# Interface edits in a minibinder against the RimM PRC barrel

Target, the PRC barrel domain of ribosome maturation factor RimM from Mesoplasma florum: NDNDAFSIFYDLTYYSVVYNKQNGKVIETMFNGNHDLVKVLLENEEKAFWVPLVDVYTNNIDDESRIITLKNIEGL

Starting binder, 74 residues: NSIADIVEGLNPKEQKAAVRQILRSAVRIVKQFPTPEVIEQIISIGEGIAEKVGKKKKKRIEKFIELLEKLLAQ

Modelled complex:
């Protein structure tokens, strides 16, 4: 609800998601003390799911375009 | 600056992730402790890191530092 000038550096809900040619959005974020996690809602999906932002699940995080490209999330 | 040395030693993908995490953590700290002393310390750390990373990471850190400097001026 707060759009301050620092949001572009910390608020991952401004990011889009791509997985296996599906687009999605980050709808929630959290930090577990060690890693960021994002709750992802893919298009054509009813349920969102949590993804830890670690190498096994991310091909790339482009902070310029605000796109997170995911991989290997089938087992989440 | 020991944080900057650690960041410099990372491979490019790890360095990108570390810079992102450092900036996100820095925002959380500033929002919780918005004192000149804390802000100045974060600026100093950011400047050290900016000198040791590639062009895109440097520009992102410098934009963050500009915002912190504006906050100090208030």
């Amino acid at each position: 609800n707060d759009n301050d000038a620092f949001s572009i550096f910390y608020d991952l809900t401004y990011y889009s998601v791509v997985y296996n040619k599906q687009n999605g959005k980050v709808i929630e974020t959290m930090f577990n003390g060690n890693h960021d996690l994002v709750k992802v809602l893919l298009e054509n999906e009813e349920k969102a799911f949590w993804v830890p932002l670690v190498d096994v699940y991310t091909n790339n995080i482009d902070d310029e375009s605000r796109i997170i490209t995911l991989k290997n999330i089938e087992g989440l | 600056n020991s944080i900057a040395d650690i960041v410099e030693g990372l491979n490019p993908k790890e360095q990108k992730a570390a810079v992102r995490q450092i900036l996100r953590s820095a925002v959380r700290i500033v929002k919780q402790f918005p004192t000149p002393e804390v802000i100045e310390q974060i600026i100093s750390i950011g400047e050290g890191i900016a000198e040791k990373v590639g062009k895109k990471k440097k520009k992102r850190i410098e934009k963050f530092i500009e915002l912190l400097e504006k906050l100090l001026a208030q």

The site combined a hydrophobic patch around target F6, F9 and Y10 with acidic neighbours, including target D36 and D63. The binder met it with helices 2 and 4. All structures and outcomes here were computed, and none was tested by experiment.

## K16Q

Binder K16, in helix 2, hydrogen-bonded to target N60 and the backbone of target I61. With K16Q in the binder, predicted affinity rose, and the edit was kept. Glutamine retained only the backbone bond, suggesting that a neutral amide sufficed, although the contacts did not explain the gain.

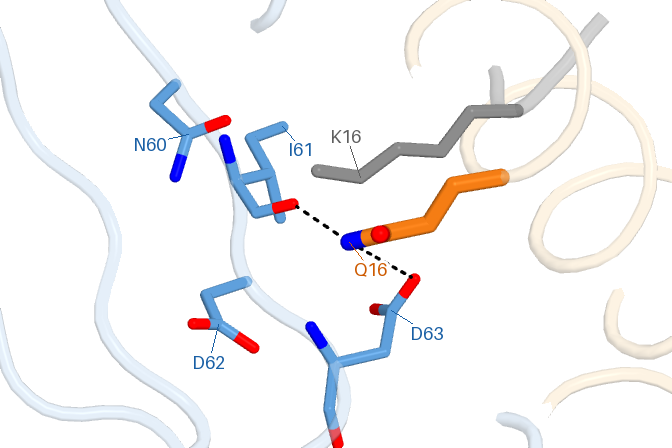
Binder K16Q (old side chain gray, new orange) with target N60, I61, D62 and D63 (blue). The close-ups each come from a single predicted structure, whose polar contacts are dashed; the text counts only contacts that most of the models share.

## L23S and V27L

In helix 2, binder L23 grazed target F9, and binder V27 rested on target F6 and Y10. Modelled binding worsened greatly, and the pair was dropped. The mutant could not be placed reliably. Serine may have removed hydrophobic support, or leucine may have crowded the rings.

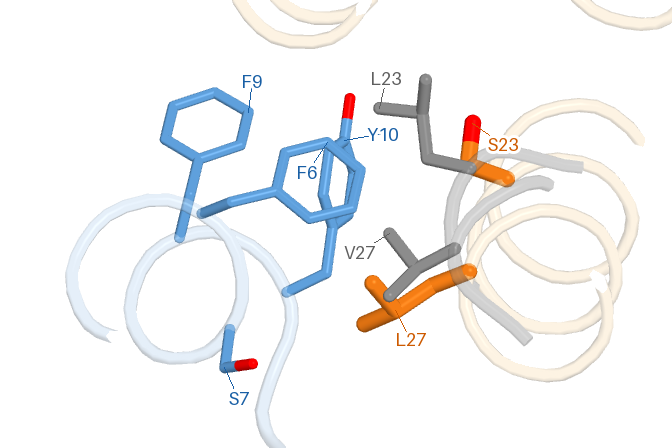
Binder L23S and V27L with target F6, S7, F9 and Y10.

## R60W

Binder R60, in helix 4, lay against target F9 and hydrogen-bonded to the backbone of target I8. Expected affinity after R60W stood far below that of the running best, so arginine stayed. No dependable complex emerged. A rigid indole probably could not reproduce arginine's flexible polar reach.

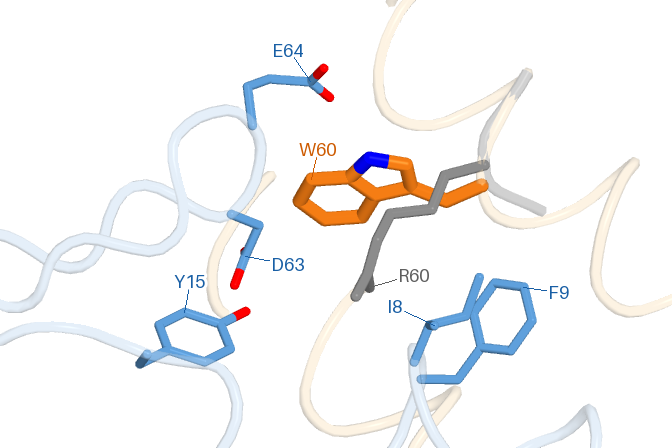
Binder R60W, laid onto the earlier design's pose, with target I8, F9, Y15, D63 and E64.

## R20A and R24N

In helix 2, binder R20 touched target I61 and formed a salt bridge with target D63. Binder R24 paired with target D36, contacted target Y10 and L12, and hydrogen-bonded to that tyrosine's backbone. With both edits, predicted affinity fell sharply, and neither was kept. The binding mode became uncertain, plausibly because neither short, neutral replacement could form a salt bridge.

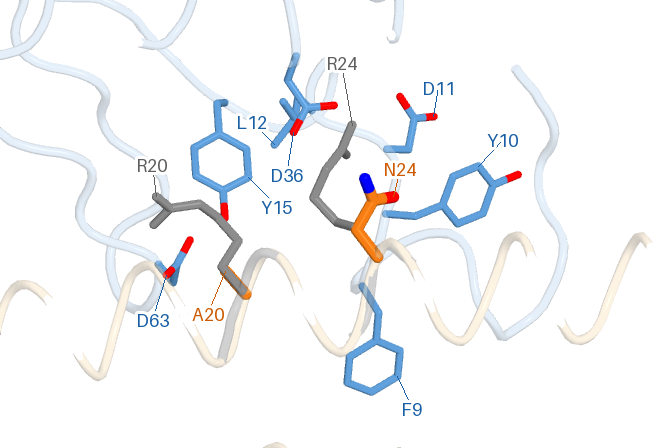
Binder R20A and R24N, laid onto the earlier design's pose, with target F9, Y10, D11, L12, Y15, D36 and D63.

## F64Y and L67Y

Binder F64 and L67, in helix 4, both covered target F6 and F9, and the leucine also reached target A5. Computed binding worsened greatly, and the mutant was discarded. Its placement was unresolved. Burying hydroxyls or adding bulk may have been costly, but neither edit was isolated.

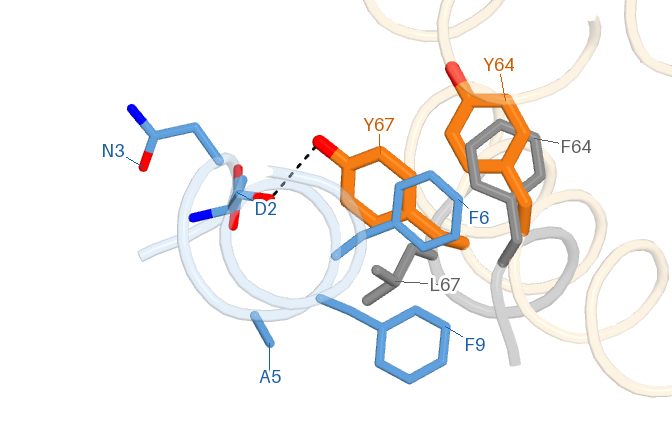
Binder F64Y and L67Y with target D2, N3, A5, F6 and F9.

## L68Y

Binder L68, in helix 4, sat against target F6. Predicted affinity after L68Y stood far below that of the running best, so leucine remained. No convincing pose was found. The larger, more polar ring probably fitted poorly where leucine had packed.

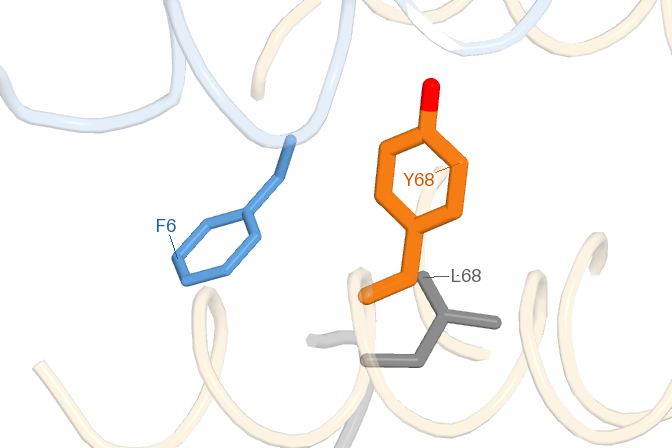
Binder L68Y with target F6.

## R60V

This edit replaced binder R60, which met target F9 and the target I8 backbone. With valine in place, expected affinity fell, and the edit was dropped. The pose was uncertain. Valine lacks arginine's reach and hydrogen-bonding tip, though it cost less than tryptophan had.

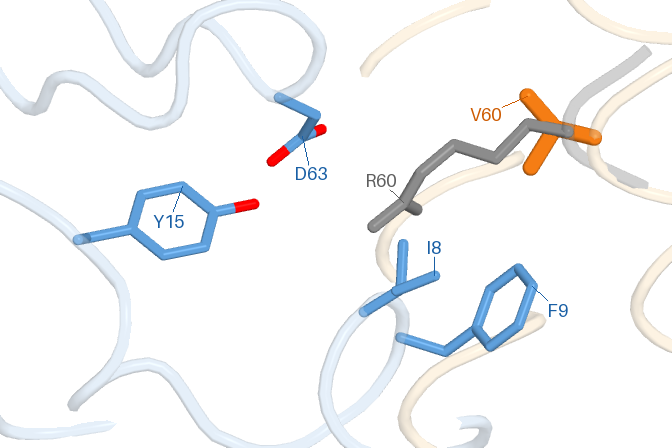
Binder R60V with target I8, F9, Y15 and D63.

## R20H and K56H

Binder R20 touched target I61 and paired with target D63, while binder K56, in helix 4, contacted target E64. Modelled binding worsened greatly, and both edits were rejected. No reliable interface emerged. Histidine, shorter and mostly neutral, may have suited either acidic partner poorly.

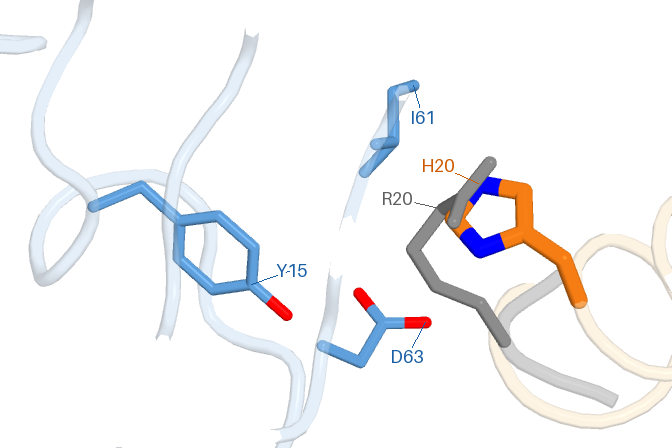
Binder R20H with target Y15, I61 and D63.

## R24L and K63Q

Binder R24 engaged target Y10, L12 and D36, and binder K63, in helix 4, lay against target F9. Predicted affinity after these edits stood below that of the running best, which was retained. The new contacts were uncertain. Losing the salt bridge to target D36 could have contributed, but both edits removed positive charge.

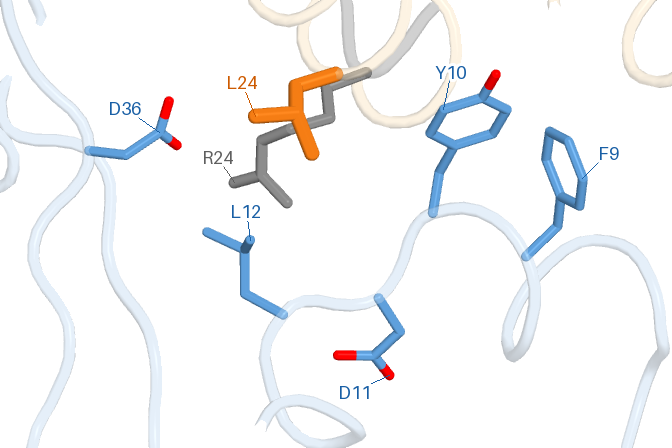
Binder R24L with target F9, Y10, D11, L12 and D36.

## R24Y

This mutant changed only binder R24, the partner of target Y10, L12 and D36. With tyrosine there, computed affinity fell steeply, and arginine was kept. The complex was poorly defined. Like the earlier replacements, tyrosine could not form a salt bridge, suggesting that charge mattered here.

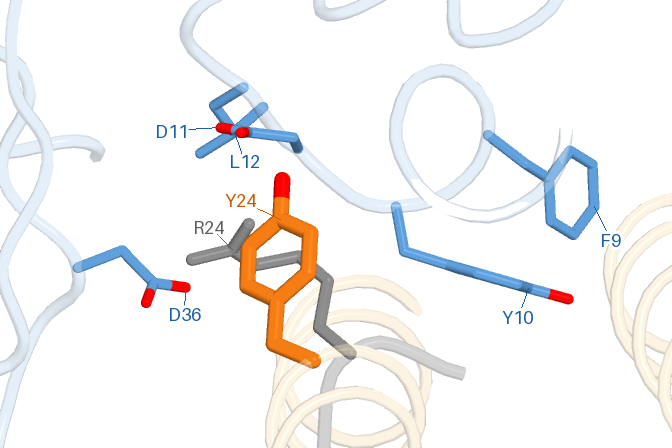
Binder R24Y with target F9, Y10, D11, L12 and D36.

## L68M

Binder L68, resting on target F6, became methionine. Predicted binding worsened, and the edit was dropped. Methionine still contacted target F6. Together with L68Y, this suggested a preference for leucine's compact, branched shape as well as its hydrophobicity.

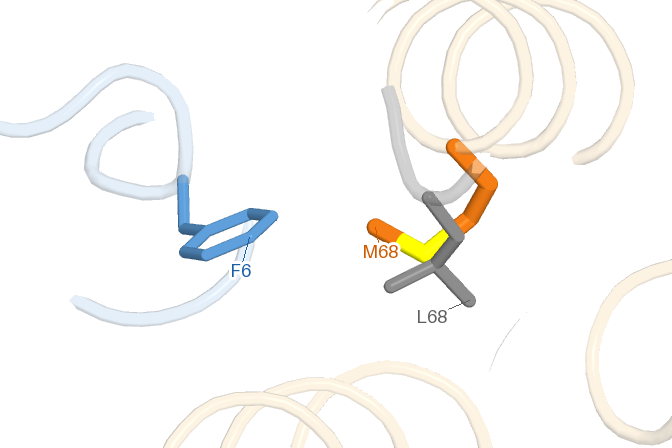
Binder L68M with target F6.

## K31E

In the running best, binder K31 of helix 2 formed salt bridges with target D2 and D4. Expected affinity after K31E stood above that of the running best, and the edit was carried forward. Glutamate only brushed target N1. Binder Q16 gained packing against target I61 and D63, while binder R20 left those residues, giving up its salt bridge, for target Y10. This rearrangement may have outweighed the lost charge pairs.

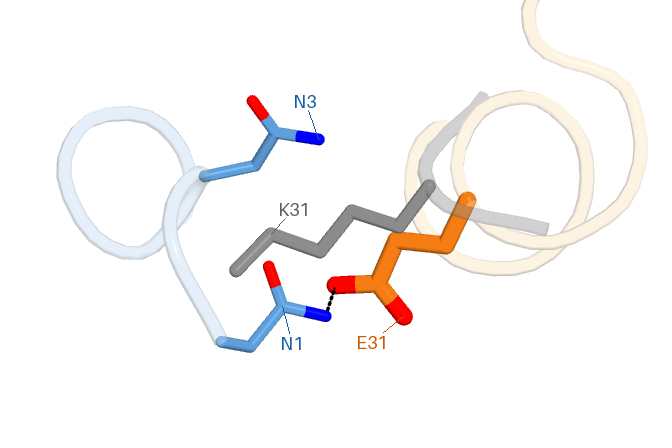
Binder K31E, with the old binder laid onto the new pose, beside target N1 and N3.

## K55E

Binder K55, in helix 4, made no consistent contact with the target. With K55E introduced, predicted affinity roughly held, and the edit was not adopted. Glutamate found no lasting partner either, which probably explained the tolerance.

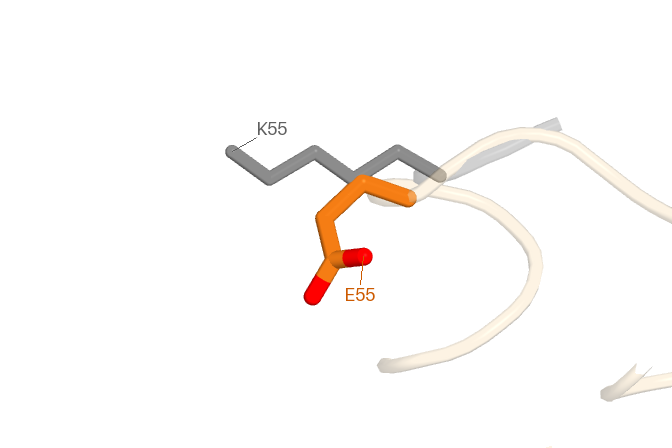
Binder K55E, with no target residue close enough to draw.

## K57Q and E69R

Neither binder K57 nor binder E69, both in helix 4, persistently touched the target. Modelled binding improved greatly, and this mutant became the running best. Binder Q57 only grazed target D63, and binder R69 had no regular partner.

Elsewhere, binder L23 settled against target F9, and binder K59 and R60 gained salt bridges to target E64 and D63, respectively. Binder K56 left target E64, and binder R60 lost its bond to target I8 and its packing on target F9. The benefit therefore seemed indirect, and could not be assigned to either edit.

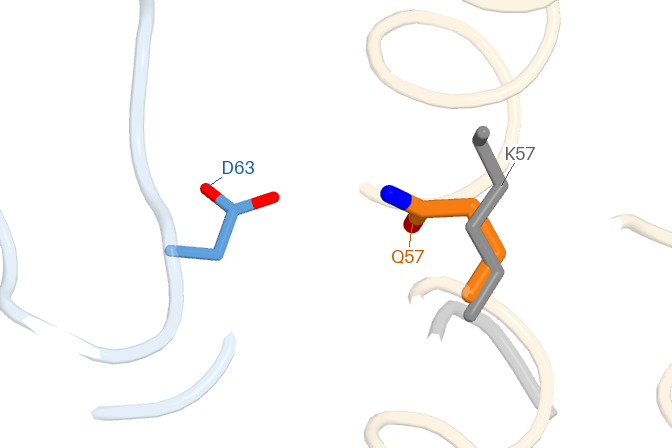
Binder K57Q with target D63.

## K55E and K63E

Binder K55 lacked a stable target partner, whereas binder K63 leaned on target F9. Predicted affinity after both edits stood far below that of the running best, and they were discarded. No trustworthy pose remained. Because K55E had been tolerated in an earlier design, K63E was the likelier cause.

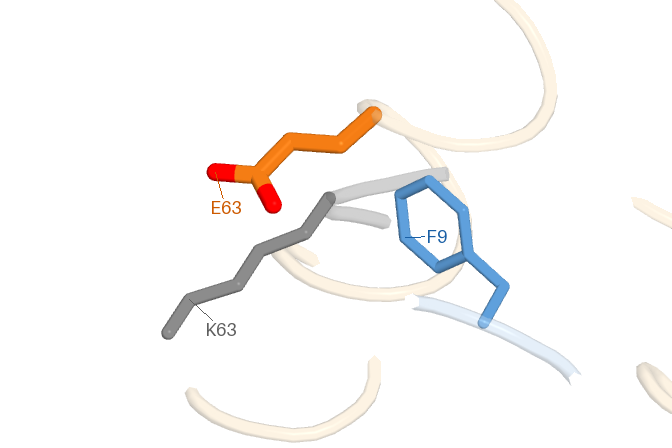
Binder K63E with target F9.

## N1S and K63E

Binder N1, in the terminal loop, had no sustained target contact, while binder K63 touched target F9. With this pair in the binder, expected affinity fell sharply, and neither edit was kept. Placement was again unreliable. Glutamate at binder position 63 may have packed less well and been repelled by the acidic target surface.

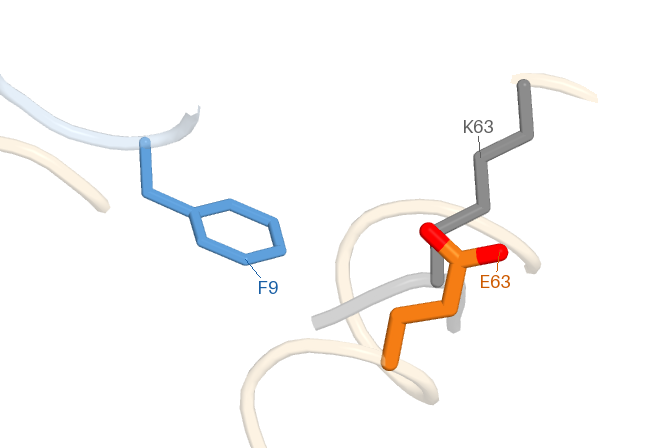
Binder K63E with target F9.

## N1S

This mutant changed only binder N1, which had no regular target partner. Computed binding was about steady, and the running best was unchanged. Serine likewise made no lasting contact, pointing to K63E as the source of the preceding loss.

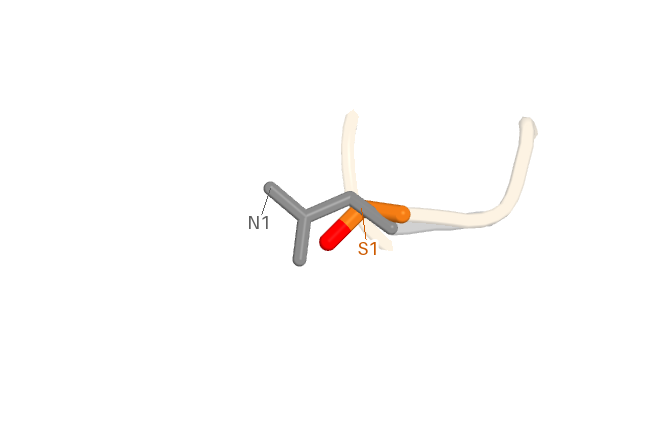
Binder N1S, with no target residue near enough to show.

## R60N

Binder R60 now formed a salt bridge with target D63 and hydrogen-bonded to the backbone of target F9. Predicted affinity after R60N stood far below that of the running best, so arginine stayed. The interface could not be modelled reliably. Like tryptophan and valine, asparagine probably lacked the required combination of reach and charge.

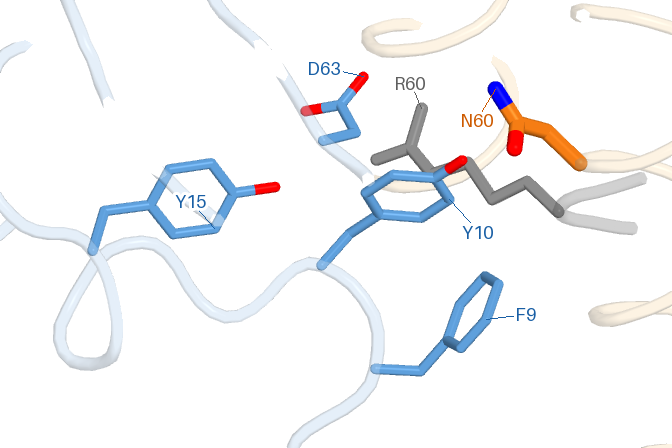
Binder R60N with target F9, Y10, Y15 and D63.

## K16Q, K31E, K57Q and E69R combined

The best design carried these four edits and was predicted to bind far better than the start, with a confidently modelled interface.

Final binder: NSIADIVEGLNPKEQQAAVRQILRSAVRIVEQFPTPEVIEQIISIGEGIAEKVGKKQKKRIEKFIELLRKLLAQ

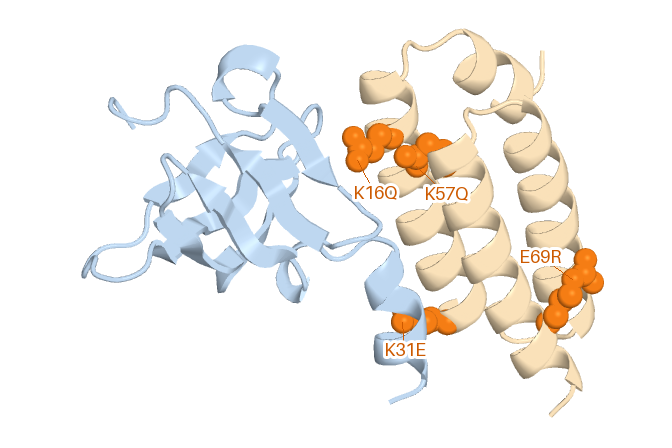
The final complex, with the target pale blue, the binder pale orange and side chains that differ from the start as orange spheres.

The predictions favored closely fitting hydrophobic side chains over target F6, F9 and Y10, supplied by binder L23, V27, F64, L67, L68 and L71. Leucine was preferred at position 68, and mutants adding tyrosine to this face fared poorly.

Around that patch, they favored long, positive side chains: binder R20 and R24 toward target D36, binder R60 toward target D63, binder K59 toward target E64, and binder K63 against target F9. Binder K13 also paired with target D55, though it was never varied. Replacing those arginines or placing glutamate at binder position 63 was disfavored.

Positive charge was not preferred everywhere. The models favored glutamine at binder position 16, beside the target I61 backbone, and glutamate at binder position 31, which hydrogen-bonded to target N3 in the final complex.